Mutating a Nanobody Against a Mussel Kringle Protein

The target, a kringle domain-containing protein from Dreissena polymorpha: MCSASSTCWDGLNAVDYTGTISVTASGRTCQKWALDSPHAHTFHSGAPNFPNDNYSDITASNYCRDPDGSQGVSGPFCYTIDPSTPTEACSIPICSSKSFSVYLSFQLFC

The starting binder, a 122-residue nanobody: QVQLQESGGGLVQAGGSLRLSCAAAGRTDSISSFGWFRQAPGKEREFVGTMGWRTGSTYYADSVKGRFIISRDNAKNTVYLQMNSLKPEDTAVYYCAADTFDRSTGRREFYWGQGTQVTVSS

Computed backbone of the complex, before any changes:
């Protein structure tokens, strides 16, 4: 059984990205959502945050996310571990119509 | 831009209660969520709890769970922190915070209030 993490989103609903990318567009490492250092934030466990991570800032780890759906078309983001850069968007590819997850997941090696 | 102003801090004996308020003004339609943080002298700022703007859903740090309650008055753009069963270790400056997102510019900003002192005497 091959399983692969999603590496794309629909370009419209950033909240639906469930992959494991944990770096921003500029290459900065994402801060863990469960932490408030170096950057304090309000996206901790509990609805509506992280609906595809069982509402858990631990399960969301340091992955690029849209915790509460507020990003929308702006795409997944994270807080960065760089003290001078609080947030930054992640470069997550947009899924093509031919790359619907069923077709793509069967093409990937595990 | 969002402005946050806390109020309701003061002196209270251990076992007592206080209610803090955080009034939001400005572009309050951009707020995604509210949070409460605190900082005791010589310590790092500590997360206390959060409330989602649209749902009213709350989450609390383990150290305050069961004792503190966050609530909101939607009509007044005000969030509250009801602090019960206060302990001396709850002594800190309490800060309200708001996360905002401007969909027209794609900008996410985080705003702090000025803080209100809570002192719990033993």
């Amino acid at each position: 059984m091959c399983s692969a993490s999603s590496t794309c989103w629909d370009g419209l609903n950033a909240v639906d990205y469930t992959g494991t990318i944990s770096v921003t567009a500029s290459g900065r490492t994402c801060q863990k959502w469960a932490l408030d250092s170096p950057h304090a934030h309000t996206f901790h466990s509990g609805a509506p945050n992280f609906p595809n991570d069982n509402y858990s800032d631990i399960t969301a780890s340091n992955y690029c996310r849209d915790p509460d759906g507020s990003q929308g078309v702006s795409g997944p983001f994270c807080y960065t571990i760089d003290p001078s850069t609080p947030t930054e968007a992640c470069s997550i590819p947009i899924c093509s119509s031919k790359s619907f997850s069923v077709y793509l997941s069967f093409q990937l090696f595990c | 831009q969002v402005q946050l102003q806390e109020s309701g801090g003061g002196l209270v004996q251990a076992g007592g209660s206080l209610r803090l308020s955080c009034a939001a003004a400005g572009r309050t339609d951009s707020i995604s969520s509210f949070g409460w943080f605190r900082q005791a002298p010589g310590k790092e700022r500590e997360f206390v709890g959060t409330m989602g703007w649209r749902t009213g859903s709350t989450y609390y740090a383990d150290s305050v769970k069961g004792r503190f309650i966050i609530s909101r008055d939607n009509a007044k753009n005000t969030v509250y922190l009801q602090m019960n069963s206060l302990k001396p270790e709850d002594t800190a400056v309490y800060y309200c915070a708001a996360d905002t997102f401007d969909r027209s510019t794609g900008r996410r900003e985080f705003y702090w209030g000025q803080g209100t002192q809570v002192t719990v005497s033993s």

The site is mostly loops. It takes in the target's Asp36, the stretch from Ala40 to Pro48, and Ser70, Gln71 and Ser74, along with the strand residues Phe77 and Tyr79. The nanobody meets it with all three binding loops (CDR1, CDR2 and CDR3) and with framework residues Phe37, Phe47 and Trp112. Numbering runs sequentially along each chain and follows no antibody scheme.

All structures and binding outcomes here are predictions, with no measurements behind them. Each mutant is made from, and compared with, the working design, meaning the best one so far.

Q: Is the S33A mutant predicted to bind less well than the starting design?

A: Yes, much weaker binding is predicted. Ser33 in CDR1 hydrogen-bonds to target Thr42. Alanine lacks the hydroxyl, and the mutant has no reliable modelled pose, which suggests that this small polar contact matters.

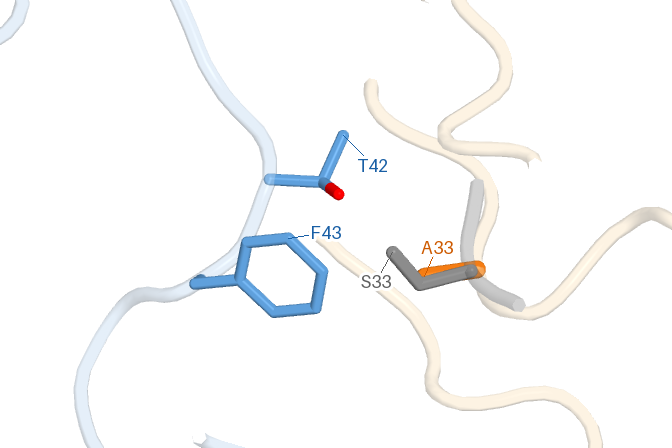
S33A laid onto the earlier design's pose, with the old side chain gray, the new one orange, and target Thr42 and Phe43 blue. Dashes in these pictures mark polar contacts in a single prediction; the description keeps to bonds found in a majority of the models.

Q: Would F101N leave the nanobody binding any differently?

A: Yes, far more weakly, by prediction. Phe101 in CDR3 rests against target Ser70, Gln71 and Ser74, and with asparagine no convincing complex emerges. Although these partners are polar, they may be better served by a broad ring than by a small amide.

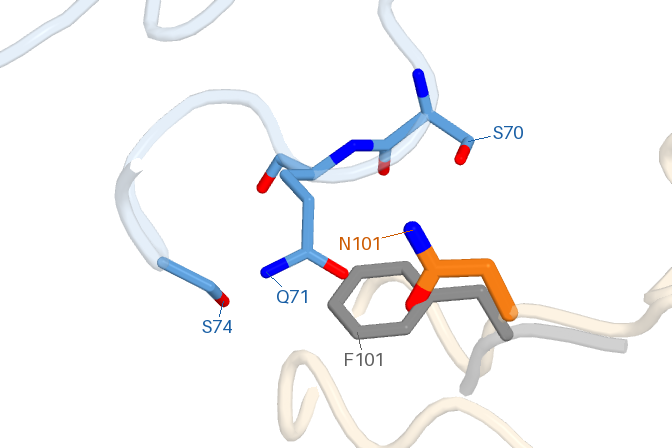
F101N overlaid on the earlier pose, beside target Ser70, Gln71 and Ser74.

Q: Does S33Y confer improved recognition of the target?

A: No, predicted recognition worsens. Tyrosine keeps a hydroxyl but carries it much farther from the backbone, probably too far to reproduce serine's bond to target Thr42. The mutant's placement is too uncertain to assign new contacts.

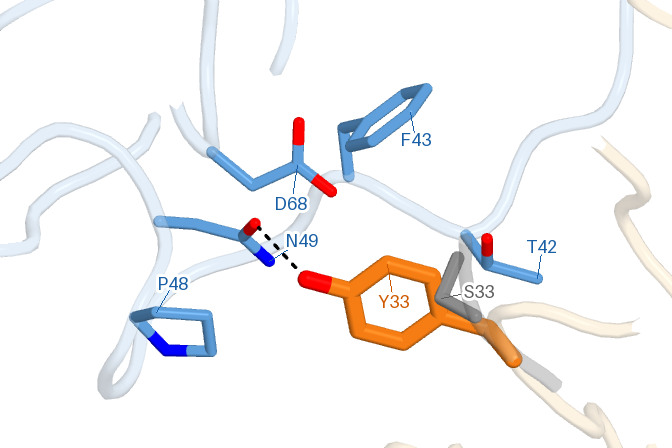
S33Y with target Thr42, Phe43, Pro48, Asn49 and Asp68.

Q: Does G35S improve binding to the target?

A: No, it makes computed binding much worse. Gly35 in CDR1 only grazes target Thr42, yet the serine mutant cannot be placed with confidence. That faint contact explains little, though there may be no room here for a side chain.

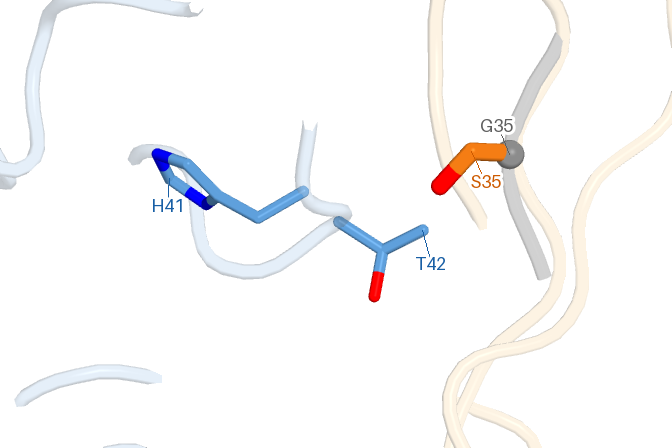
G35S superimposed on the earlier pose, near target His41 and Thr42.

Q: Would F110I be a step backward for this binder?

A: Yes, predicted binding worsens sharply. Phe110 in CDR3 lies against target Ala40, His41 and Thr42, while the isoleucine mutant finds no dependable pose. Isoleucine is also hydrophobic, so side-chain shape seems to count.

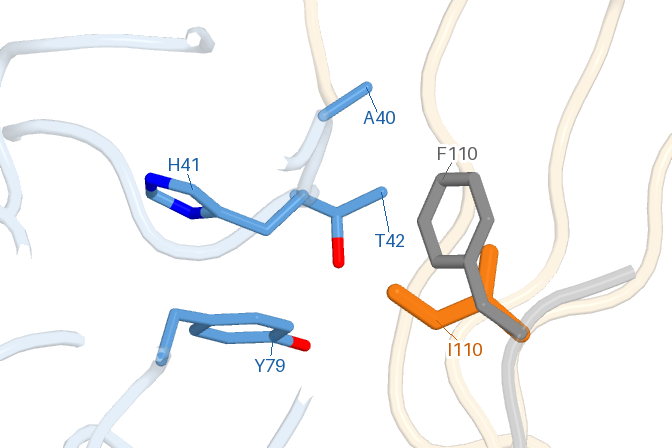
F110I laid onto the earlier pose, with target Ala40, His41, Thr42 and Tyr79.

Q: Is the Y59G mutant expected to bind less well than the working design?

A: No, far better binding is expected. Tyr59 in CDR2 packs against target His44 and Ser45, whereas glycine only brushes Ser45 and Gly46. Elsewhere, binder Ser33 gains contact with target Phe43. Removing the ring may let the target loop settle more closely against the nanobody. Y59G joins the working design.

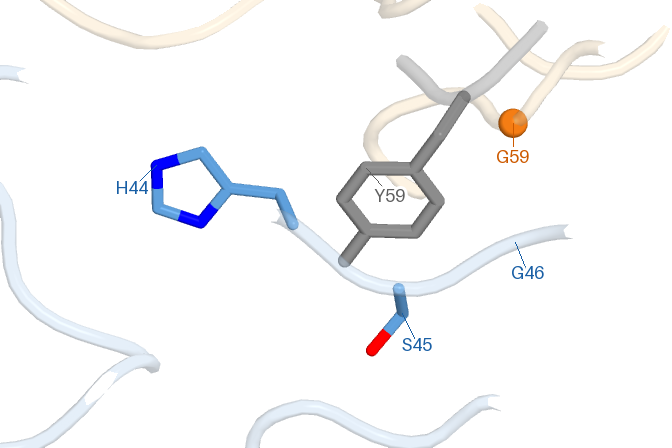
Y59G with target His44, Ser45 and Gly46.

Q: Would R108L change how the working design binds?

A: Yes, it is expected to bind much more weakly. Arg108 in CDR3 leans on target Phe43 and Phe77 and hydrogen-bonds to Ser70 and Gln71. The leucine mutant gives no trustworthy pose, plausibly because this mixed aromatic and polar patch needs both arginine's reach and its hydrogen-bonding tip.

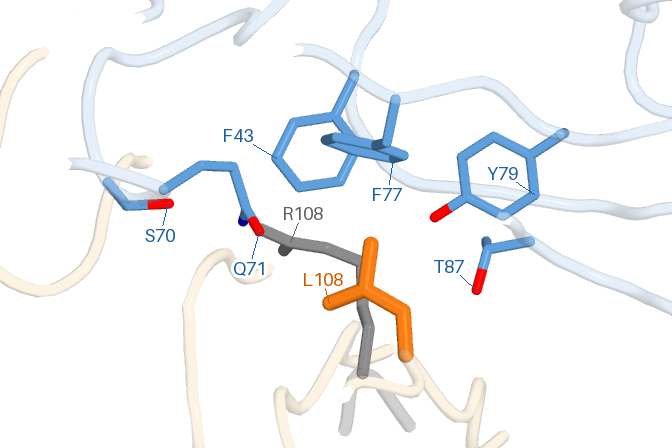
R108L with target Phe43, Ser70, Gln71, Phe77, Tyr79 and Thr87.

Q: Does T58L confer improved recognition of the target?

A: No, modelled recognition worsens greatly. At this CDR2 position, threonine and leucine alike only skim target Gly46 and Ala47, but binder Phe110 loses its packing against target Thr42. The local contacts do not explain the drop, so the effect may be indirect.

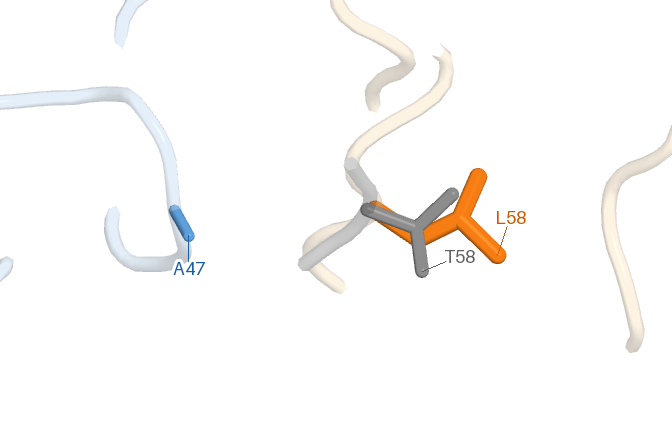
T58L beside target Ala47.

Q: Does A97Y improve binding to the target?

A: No, predicted binding is far worse. Ala97 at the base of CDR3 makes marginal contact with target Thr42, and tyrosine leaves the binding pose unresolved. A large ring probably crowds the space that receives Thr42.

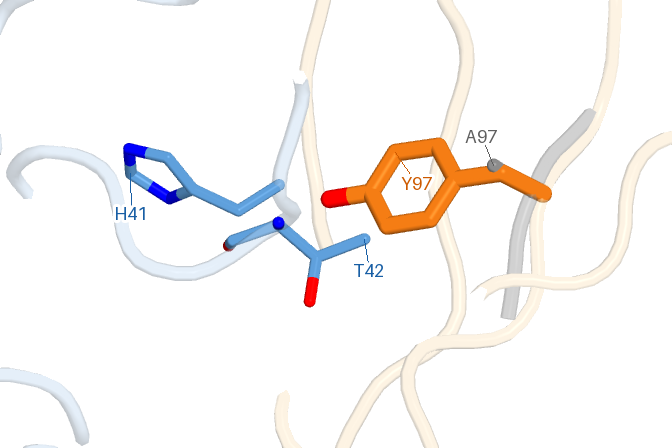
A97Y overlaid on the earlier pose, near target His41 and Thr42.

Q: Would S33L be a step backward?

A: Yes, computed binding falls steeply. In the working design, Ser33 bonds to target Thr42 and packs against Phe43, and with leucine no reliable pose remains. Alanine, tyrosine and leucine all fare worse than serine, suggesting a need for both small size and a hydroxyl.

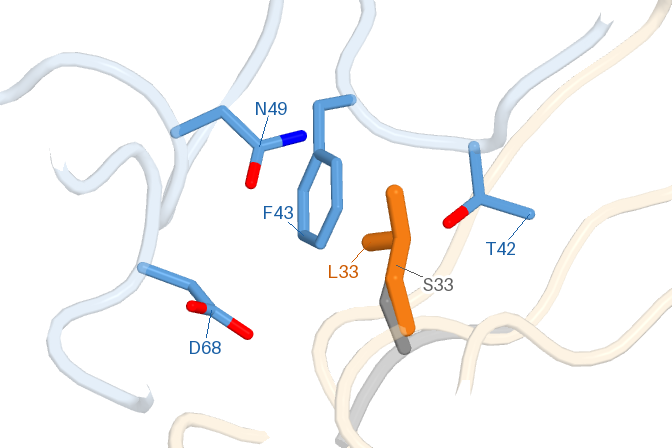
S33L superimposed on the earlier pose, with target Thr42, Phe43, Asn49 and Asp68.

Q: Would the T50H mutant be expected to bind less well than the working design?

A: No, better binding is predicted. Thr50 in CDR2 hydrogen-bonds to the backbone of target Thr42. Histidine instead packs against Thr42, His44 and Gly46 and bonds to the backbone of His44 and Ser45. Its ring offers both a flat face and polar nitrogens, which likely suits a loop with exposed backbone. The working design is now T50H+Y59G.

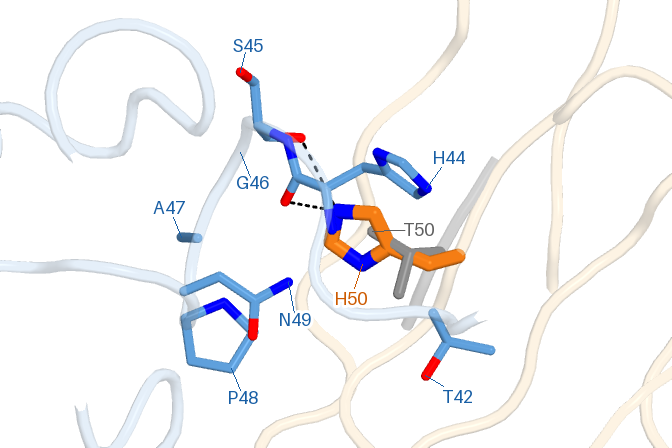
T50H with target Thr42 and the stretch from His44 to Asn49.

Q: Would F110D leave the nanobody binding any differently?

A: Yes, much more weakly, according to the prediction. Aspartate puts a short, charged group where the ring covered target Ala40, His41 and Thr42, and no credible complex results. Burying that charge is probably costly.

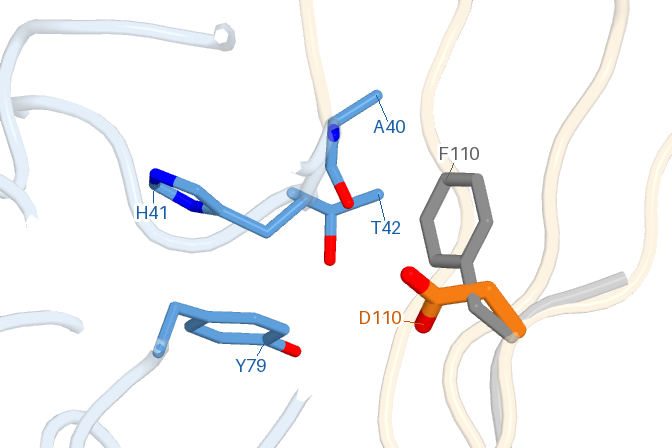
F110D laid onto the earlier pose, with target Ala40, His41, Thr42 and Tyr79.

Q: Does D99G confer improved recognition of the target?

A: No, recognition is predicted to worsen. Asp99 in CDR3 sits against target Phe43 and hydrogen-bonds to Tyr79, whereas glycine keeps no consistent contact. Binder His50 also loses its packing with target Gly46, as does binder Phe101 with target Ser74, so Asp99 may help seat the wider interface.

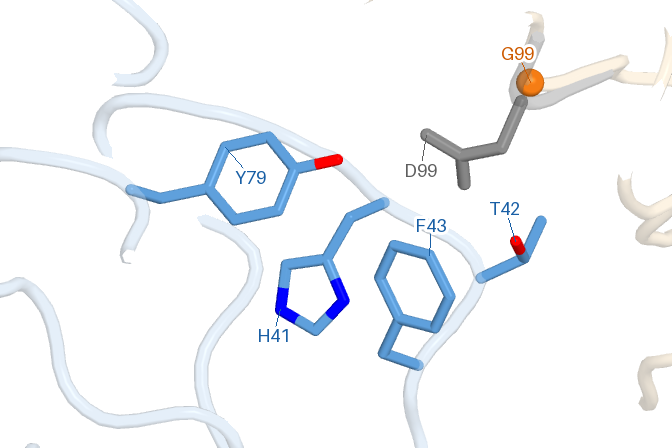
D99G with target His41, Thr42, Phe43 and Tyr79.

Q: Does F110L improve binding to the target?

A: No, it is predicted to be roughly neutral. Leucine retains the packing against target Ala40 but gives up His41 and Thr42. An aromatic ring thus seems dispensable. Isoleucine may fare badly because it branches next to the backbone, although it was tried before T50H+Y59G was in place, which clouds the comparison. The working design keeps Phe110.

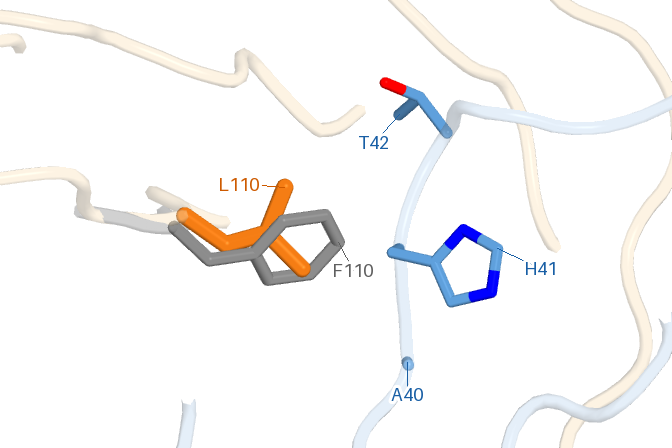
F110L with target Ala40, His41 and Thr42.

Q: Would G59F be a step backward for this binder?

A: Yes, expected binding worsens greatly. Gly59 makes only glancing contact with target Ser45 and Gly46, and restoring a ring leaves no well-defined pose. Both tyrosine and phenylalanine do far worse than glycine, pointing to bulk as the likely problem.

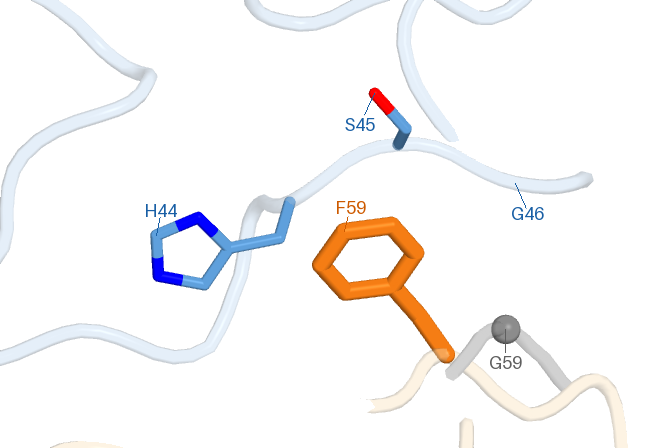
G59F with target His44, Ser45 and Gly46.

Q: Is the T55N mutant predicted to bind less well than the working design?

A: No, comparable binding is expected. Thr55 in CDR2 only just reaches target Pro48 in the working design, and asparagine does the same. Exchanging small polar residues at so light a contact seems to matter little, and Thr55 stays.

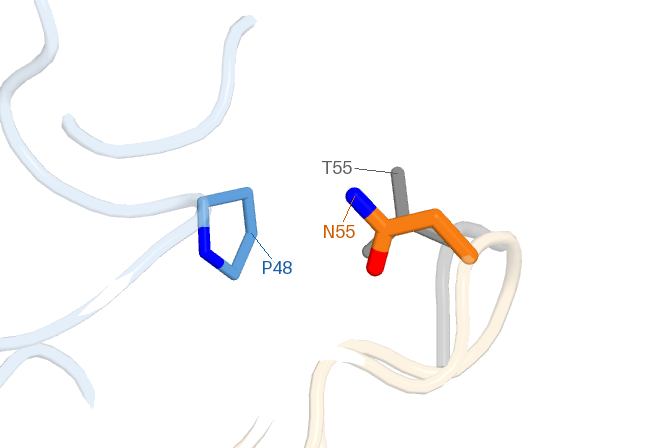
T55N beside target Pro48.

The best design overall is T50H+Y59G, predicted to bind far better than the start: QVQLQESGGGLVQAGGSLRLSCAAAGRTDSISSFGWFRQAPGKEREFVGHMGWRTGSTGYADSVKGRFIISRDNAKNTVYLQMNSLKPEDTAVYYCAADTFDRSTGRREFYWGQGTQVTVSS

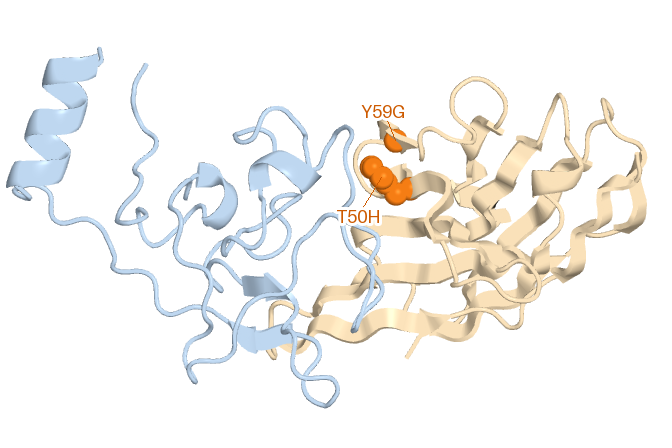
The whole final complex, with the target pale blue, the binder pale orange, and the T50H+Y59G positions as orange spheres.

What this target wants, according to the confidently modelled final interface, is a close fit along its Ala40 to Ala47 loop. The predictions favor a small hydroxyl at binder position 33 for target Thr42, histidine at 50 for the backbone of target His44 and Ser45, and glycine at 59. Histidine was tried only with that glycine present. Binder Phe37, Phe47, Phe110 and Trp112 supply hydrophobic cover, with leucine tolerated at 110, and binder Ser57 rests against target Ala47.

Across the rest of the site, the predictions favor keeping CDR3's Asp99 to bond with target Tyr79, Phe101 to cover target Ser70, Gln71 and Ser74, and Arg108 to bridge that loop and target Phe43 and Phe77. Binder Arg103 also bonds to the backbone of target Gly69 and Ser70 in the final model, though no mutant tests it. The predictions disfavor rings at binder positions 59 and 97, serine at 35, leucine at 58, isoleucine or aspartate at 110, and the loss of the hydrogen-bonding side chains at 33, 99 and 108.